Q: The target is an HK97-gp10 family putative phage morphogenesis protein from Bacillota. The site mixes hydrophobic side chains, which favor burial, with charged and polar groups, which need partners once they lose their water. How can a nanobody satisfy both?

Target: MGLNVDFSKLNNKISKLANKANQKNIDKALDKGDIVLKRAMRNEVPKDTGELKRSIGEINRKGKGTKRTSTVGINSDDREVIERGYYQEHGTKRISGKKWMKRASKNSKDKVLEVMAKSLKEDMKDS

Starting nanobody: QLQLVESGGGLVQAGGSLRLSCTASGRIDAMGWFRQGPGKEREFVASITRRRGSTYYADSVKGRFTISRDNAKNTLYLQMNSLKSEDTAVYYCAKVNYFFGPGGNSINVNAVVWGKGTRVTVSS

Folding the sequences together gives this model.
């Protein structure tokens, strides 16, 4: 399960702005969305170890134009940290705190789209 | 800046063995080996974790290759046995991270720092 920041959920008006934007404008908008999503994830992450919280970040960014997508998740040089985050998300023990990444995405969705749209509107104002 | 230098590559007959080394300029963490064969994309071979030393292998090399490390020497090794012609490639040492992200229920390996590579040629 990955958490993507991208333009696919923007309304048609904002999507048309994104179609005209250059790479710098696109990446700036994704950066703004990433910040909101990362913050939401850090608010929802189980606090048992702190290592999961420190592992939250952008995993990759792929594509061009309006297909460009930033993927946010957890990464670490310690695979056991990733495995713990995986189990806490999918909940093999079925204790509270499951689906924390999904909850972070849901709770931040509107704000992510808002900051991305605002960034594009500002950058494309006179273009 | 972490620097990684591979050595031990060369020409070997099919069925033979080689041991690759990767010397790091500093403390090694989670590390891995990747390879790029002629006309192919670079692919994962093996990784070893920082804390527990747990090892992971691509299916194509499982049972034939062994990754190991010597933390005191900041050195990573790849013992390659029962070599096949399809193992011909440039082999890269890498510092790696593991991540959980897009693609569902799998944990993935990503290279953060690359070595310069060492060439292995397996003749039939």
């Amino acid at each position: 399960m990955g958490l993507n920041v991208d333009f696919s959920k923007l309304n048609n008006k904002i999507s048309k702005l994104a179609n005209k934007a250059n790479q710098k404008n696109i990446d700036k908008a994704l950066d703004k969305g990433d910040i909101v999503l990362k913050r939401a994830m850090r608010n929802e992450v189980p606090k048992d170890t702190g290592e999961l919280k420190r592992s939250i970040g952008e995993i990759n960014r792929k594509g061009k134009g309006t297909k460009r997508t930033s993927t946010v998740g957890i990464n670490s040089d310690d695979r056991e940290v990733i495995e713990r985050g995986y189990y806490q998300e999918h909940g093999t023990k079925r204790i509270s705190g499951k689906k924390w990444m999904k909850r972070a995405s849901k709770n931040s969705k509107d704000k992510v789209l808002e900051v991305m749209a605002k960034s594009l509107k500002e950058d494309m104002k006179d273009s | 800046q972490l620097q990684l230098v591979e050595s031990g590559g060369g020409l070997v007959q099919a069925g033979g063995s080689l041991r690759l080394s990767c010397t790091a300029s500093g403390r090694i963490d989670a590390m891995g080996w990747f390879r790029q064969g002629p006309g192919k994309e670079r692919e994962f071979v093996a990784s070893i974790t920082r804390r527990r030393g747990s090892t992971y292998y691509a299916d194509s090399v499982k049972g034939r290759f062994t990754i190991s490390r010597d933390n005191a020497k900041n050195t990573l090794y790849l013992q390659m046995n029962s070599l096949k012609s399809e193992d011909t490639a440039v082999y890269y040492c890498a510092k790696v991270n593991y991540f959980f992200g897009p693609g569902g229920n799998s944990i993935n390996v990503n290279a953060v720092v690359w070595g310069k590579g060492t060439r292995v040629t397996v003749s039939s």

A: We can compare each nanobody mutant with its parent, the best design so far. All structures and binding outcomes here are computed predictions, not measurements. Numbering is sequential along each chain, not by an antibody scheme.

Q: What about alanine 30 to threonine with phenylalanine 100 to leucine?

A: The starting nanobody has no reliable placement on the target, so the old contacts are unknown. Predicted affinity is about the same, and the parent stays. Thr30 hydrogen-bonds to the backbone of target Asp77, and Leu100 rests against target Ile74 and Tyr86, but these plausible contacts bring no clear advantage.

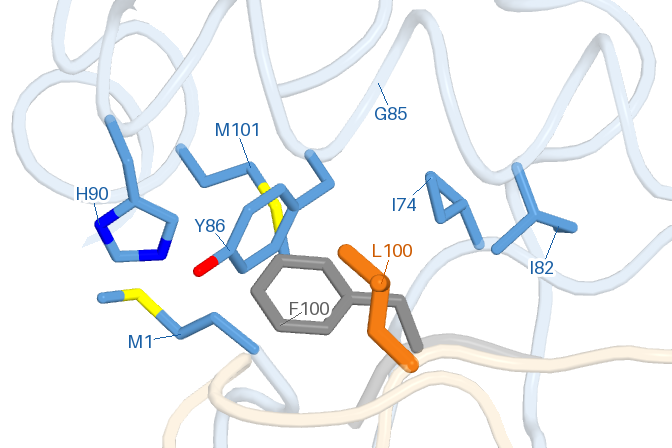
Phenylalanine 100 (gray) to leucine (orange), with target residues including Ile74 and Tyr86 in blue. These views use one predicted model apiece and draw its polar contacts as dashes; some don't hold up in repeat predictions, and the text doesn't count them.

Q: And tyrosine 98 to phenylalanine with glycine 104 to valine?

A: Again the old contacts are unknown. Computed binding hardly moves, so neither is kept. Phe98 pairs its backbone with that of target Ser76 and touches target Asp77 and Arg79, while Val104 finds no lasting partner.

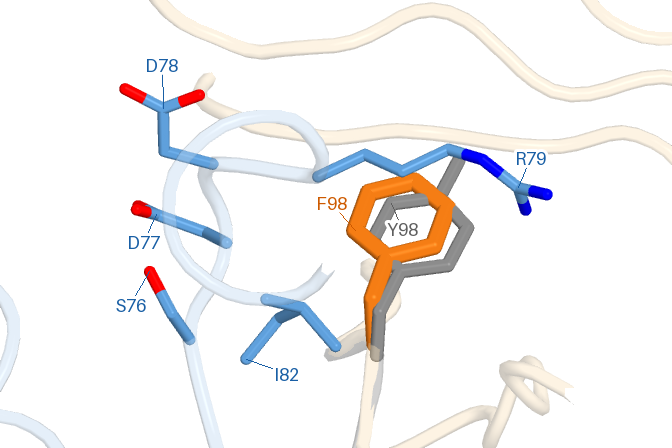
Tyrosine 98 to phenylalanine, near target Ser76, Asp77 and Arg79.

Q: What does isoleucine 107 to asparagine do?

A: Ile107 has no dependable contacts to compare. The substitution is expected to hurt and is dropped. The mutant cannot be placed reliably either, leaving the loss unexplained.

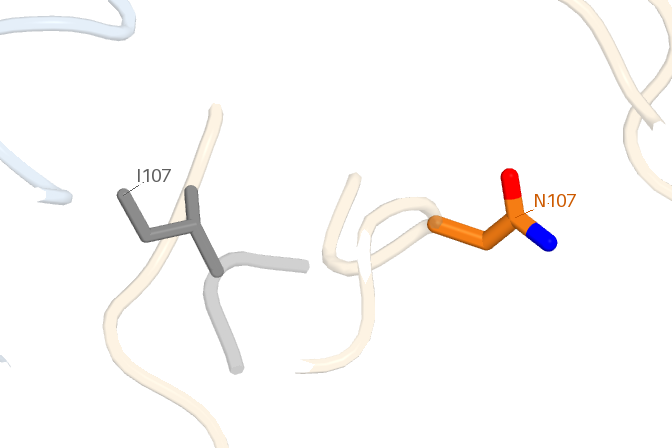
Isoleucine 107 to asparagine, with the parent overlaid on the mutant's pose and no target residue close enough to draw.

Q: How about aspartate 29 to asparagine?

A: Asp29's surroundings are likewise uncertain. Computed binding goes up, and this mutant becomes the parent. It takes a defined position, with Asn29 touching and hydrogen-bonding to target Asp77. Replacing a carboxylate with a similarly sized amide probably removes repulsion between two negative charges while supplying a hydrogen-bond donor.

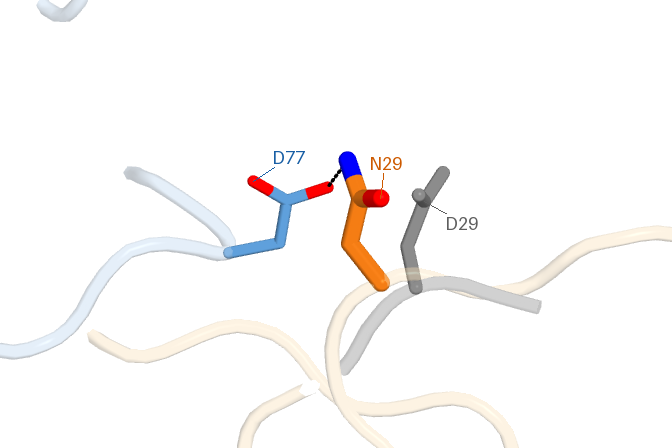
Aspartate 29 to asparagine, beside target Asp77.

Q: Then asparagine 29 to phenylalanine?

A: This replaces the amide bonded to target Asp77. Predicted affinity is lower, so Asn29 stays. The mutant's placement is uncertain, but a bulky ring with no donor seems a poor partner for a carboxylate.

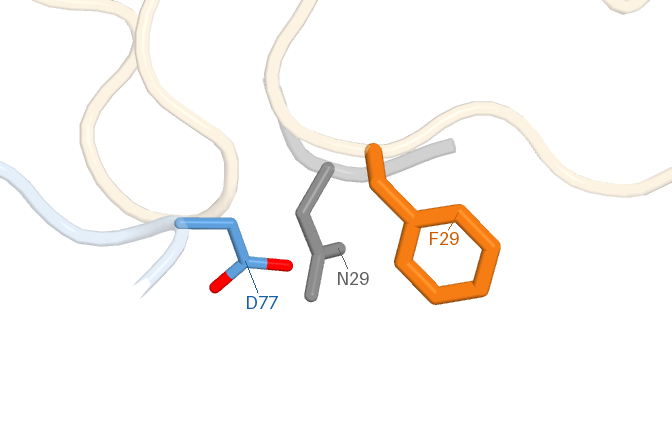
Asparagine 29 to phenylalanine, beside target Asp77.

Q: What about phenylalanine 100 to tyrosine with asparagine 110 to lysine?

A: Phe100 shares a backbone hydrogen bond with target Ile74 and lies against target Ile74, Tyr86, Glu89 and Met101. Asn110 only grazes target Ile59. The modelled interaction gets much stronger, and both substitutions enter the parent.

Tyr100 keeps those contacts except Glu89, and now touches and hydrogen-bonds to target His90. Lys110 bonds to the backbone of target Ile59. Elsewhere, nanobody Arg51 gains a salt bridge with target Glu80, and nanobody Tyr56 a hydrogen bond to target Arg79. The added hydroxyl and longer lysine plausibly reach new partners, but their contributions cannot be separated.

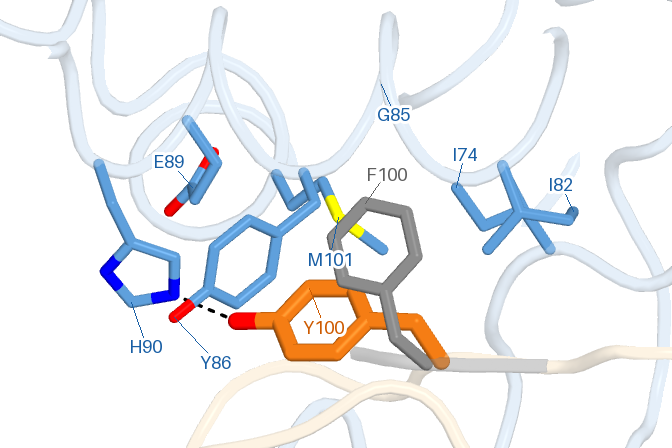
Phenylalanine 100 to tyrosine, among target Ile74, Tyr86, His90 and Met101.

Q: And asparagine 97 to arginine with tyrosine 100 to isoleucine?

A: Asn97 hydrogen-bonds to target Asn75 and lies along target residues 75 to 77. Tyr100 meets target Ile74, Tyr86, His90 and Met101. Computed binding goes down sharply, and the pair is rejected. Arg97 still bonds to Asn75, but Ile100 trades His90 and Met101 for target Met1 and Ile82. Nanobody Arg51's salt bridge also disappears. Either substitution could be responsible.

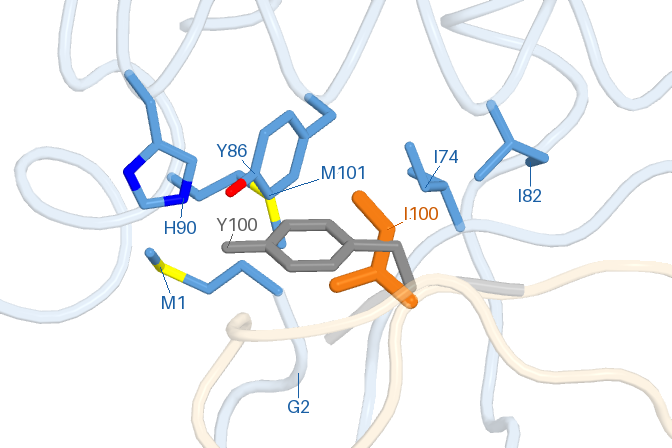
Tyrosine 100 to isoleucine, among target Met1, Ile74, Ile82 and His90.

Q: What happens with tyrosine 100 to proline?

A: Tyr100 uses both its ring and its backbone against target Ile74. Predicted affinity is lower, so tyrosine remains. Pro100 touches target Ile74, Ile82 and Tyr86 but loses the backbone bond, and neighboring Phe99 leaves target Ile59 and Asn75. Proline lacks an amide hydrogen and restricts the backbone, which may disturb pairing with the target strand.

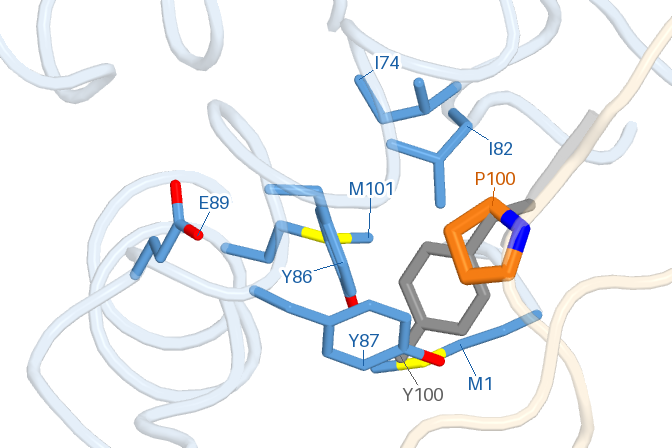
Tyrosine 100 to proline, near target Ile74, Ile82 and Tyr86.

Q: How about tyrosine 100 to leucine with isoleucine 107 to leucine?

A: Tyr100 spans from target Ile74 to His90, while Ile107 sits against the target helix at Arg79, Ile82, Glu83 and Tyr86. The modelled interaction gets far weaker, and the parent stands. No trustworthy placement emerges, perhaps because two packing positions change shape together.

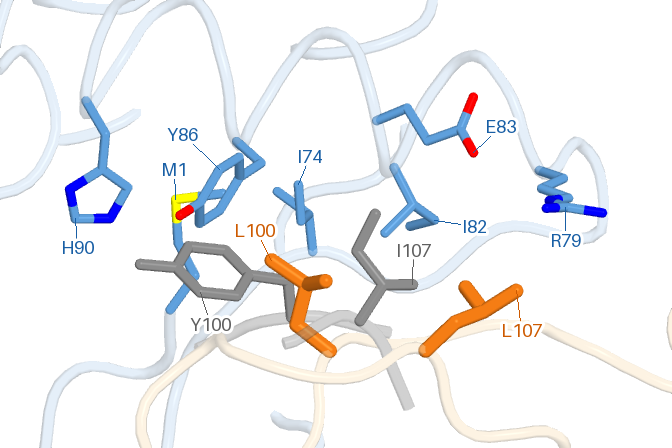
Tyrosine 100 and isoleucine 107 to leucine, near target Ile74, Ile82, Tyr86 and His90.

Q: And tyrosine 100 to isoleucine alone?

A: This removes the ring contacting target His90 and Met101. Predicted affinity is much lower, and the mutant is discarded. Ile100 touches target Met1, Ile82 and Tyr86, and its backbone bond switches from target Ile74 to Met1. The loop apparently shifts, and this substitution could by itself account for the earlier loss alongside nanobody Arg97.

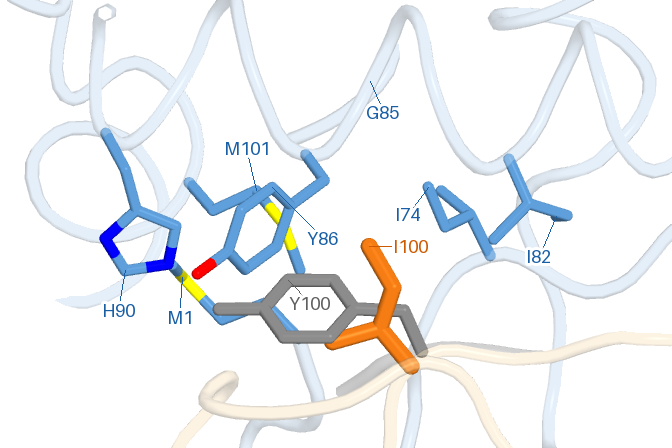
Tyrosine 100 to isoleucine, near target Met1, Ile74, Ile82 and Tyr86.

Q: What does threonine 49 to tyrosine do?

A: Thr49 just brushes target Arg79. The substitution is expected to hurt, so threonine stays. Tyr49 does touch and hydrogen-bond to target Asp78, so the contacts do not explain the decline. An added hydrogen bond is not automatically a net gain.

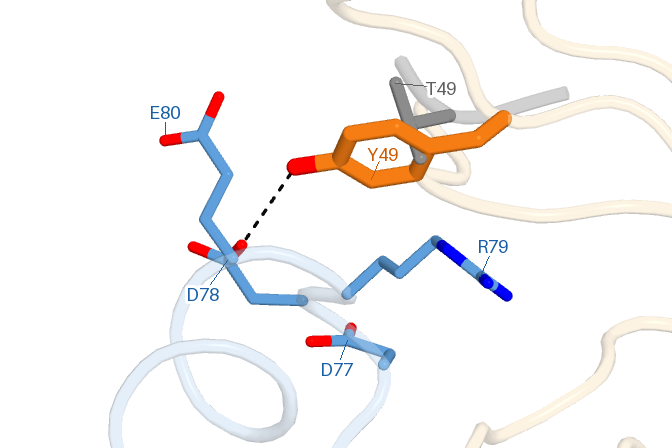
Threonine 49 to tyrosine, near target Asp78 and Arg79.

Q: What about tyrosine 100 to threonine?

A: Tyr100 has its backbone bond to target Ile74 and its broad ring contacts. Computed binding goes down, leaving the parent unchanged. Thr100 preserves the backbone bond but touches only Ile74. It is probably too short to reach target Tyr86, His90 and Met101.

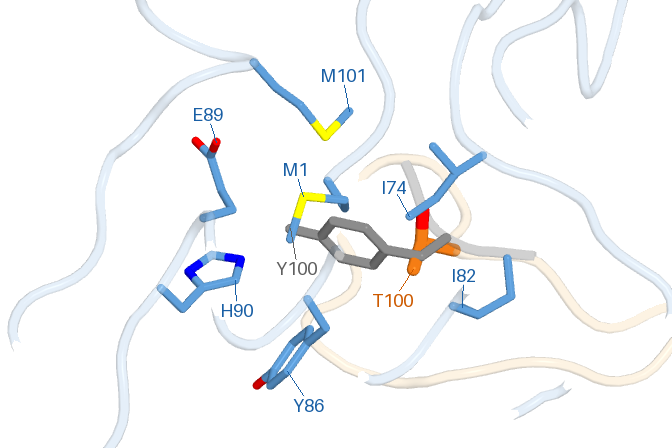
Tyrosine 100 to threonine, with target Ile74, Tyr86, His90 and Met101.

Q: And glycine 103 to phenylalanine with lysine 110 to methionine?

A: Gly103 has no consistent partner, while Lys110 bonds to the backbone of target Ile59. The modelled interaction gets weaker, and neither is kept. Neither new residue holds a target contact. Methionine cannot replace lysine as a donor, though losing glycine's flexibility might also matter.

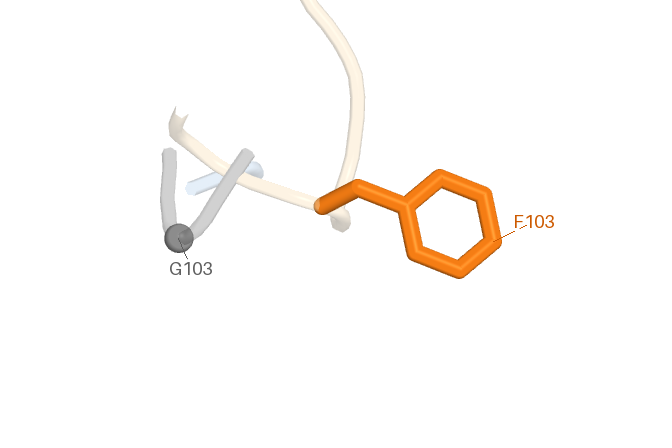
Glycine 103 to phenylalanine, with the parent overlaid on the mutant's pose and no target residue close enough to draw.

Q: How about tyrosine 98 to glutamine with glycine 104 to leucine?

A: Tyr98 pairs backbones with target Ser76 and leans on target Arg79, whereas Gly104 has no persistent contact. Predicted affinity is far lower, so the pair is dropped. The mutant has no dependable placement. Lost ring packing or a less flexible loop could each contribute.

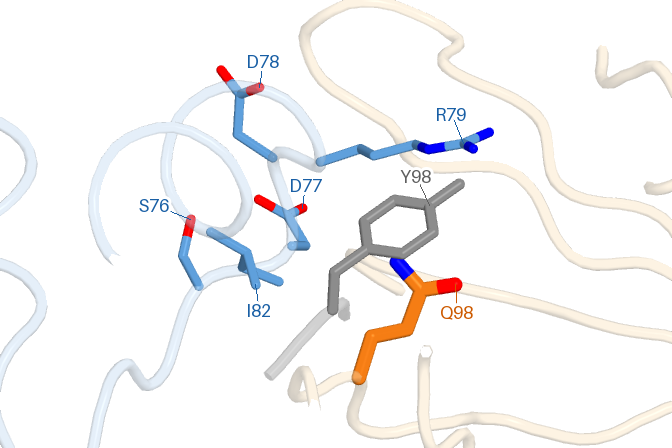
Tyrosine 98 to glutamine, near target Ser76, Asp77 and Arg79.

Q: What happens with isoleucine 107 to glutamine?

A: Ile107 covers target Arg79, Ile82, Glu83 and Tyr86. Computed binding goes down, and isoleucine is retained. Gln107 merely skims Arg79. Even charged residues have hydrocarbon stems, so this helical patch probably suits a nonpolar side chain better than an amide.

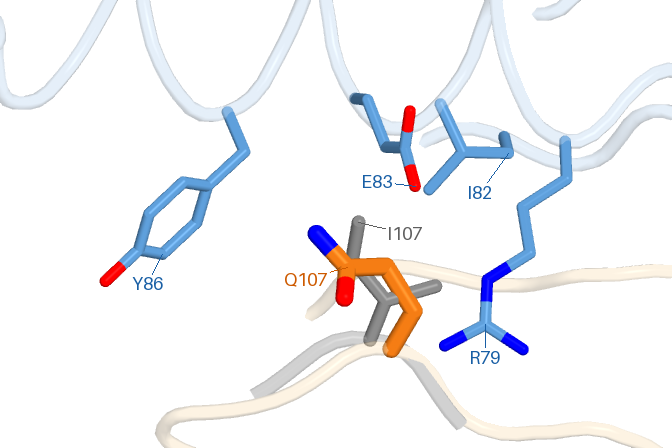
Isoleucine 107 to glutamine, beside target Arg79, Ile82, Glu83 and Tyr86.

Q: And glycine 101 to serine with proline 102 to isoleucine?

A: Gly101 lightly contacts target Ile59 and Gly73, and Pro102 rests on target Leu3 and Met101. Predicted affinity is higher, making this the parent. Nanobody Ser101 hydrogen-bonds to the backbone of target Val72. Ile102 keeps proline's partners and adds target Gly2, Glu89 and Lys102. The new bond, the wider packing or both may explain the gain.

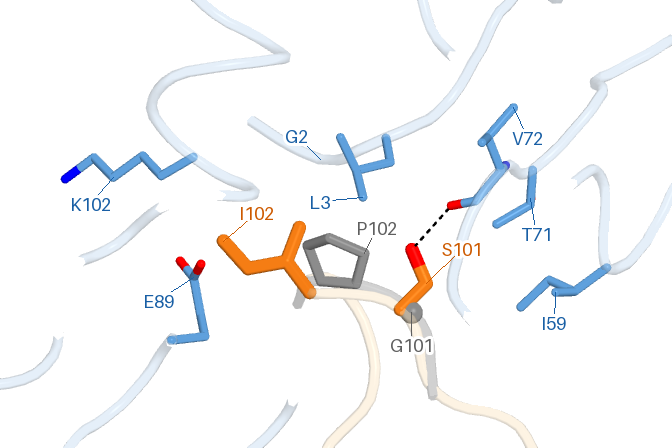
Glycine 101 to serine and proline 102 to isoleucine, near target Leu3, Val72, Glu89 and Lys102.

Q: On this parent, what about tyrosine 100 to leucine with isoleucine 107 to leucine?

A: Tyr100 still bonds to target His90, and Ile107 contacts target Arg79, Ile82 and Glu83. The modelled interaction gets weaker, so the parent stays. Leu100 keeps its backbone bond to target Ile74 but loses His90, while Leu107 loses Arg79. Nanobody Ser101 also releases target Val72. Hydrophobicity alone seems insufficient, although neither substitution is isolated here.

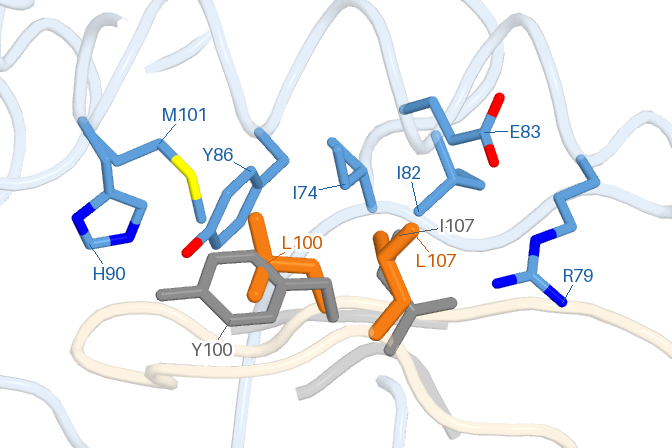
Tyrosine 100 and isoleucine 107 to leucine, among target Ile74, Arg79, Glu83 and His90.

Q: Which design comes out best overall?

A: The current parent, carrying Asn29, Tyr100, Ser101, Ile102 and Lys110. Its predicted affinity is far higher than that of the starting nanobody.

Final nanobody: QLQLVESGGGLVQAGGSLRLSCTASGRINAMGWFRQGPGKEREFVASITRRRGSTYYADSVKGRFTISRDNAKNTLYLQMNSLKSEDTAVYYCAKVNYFYSIGGNSINVKAVVWGKGTRVTVSS

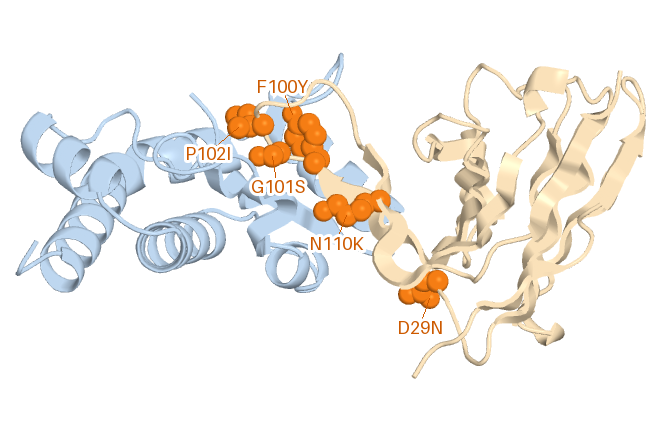
The final complex, with the target pale blue, the nanobody pale orange and side chains that differ from the start as orange spheres.

Q: So what does this target want from a binder?

A: The predictions favor a loop running along the target strand. Nanobody Tyr98 and Tyr100 pair backbones with target Ser76 and Ile74, while nanobody Asn97 and Ser101 hydrogen-bond to target Asn75 and the backbone of target Val72. Position 100 does best with tyrosine, whose ring packs broadly and whose hydroxyl can reach target His90.

Around that core, they favor branched hydrophobic side chains at nanobody positions 102 and 107, a neutral donor at 29 facing target Asp77, and a long donor at 110 reaching the backbone of target Ile59. Nanobody Arg51 and Arg52 supply positive charge for target Glu80. The preferences at 101, 102 and 110 are less certain because they rest on paired substitutions.

In the nanobody, the predictions argue against an acid or bulky ring at 29, tyrosine at 49, polar amides at 107, and smaller nonaromatic replacements for Tyr100.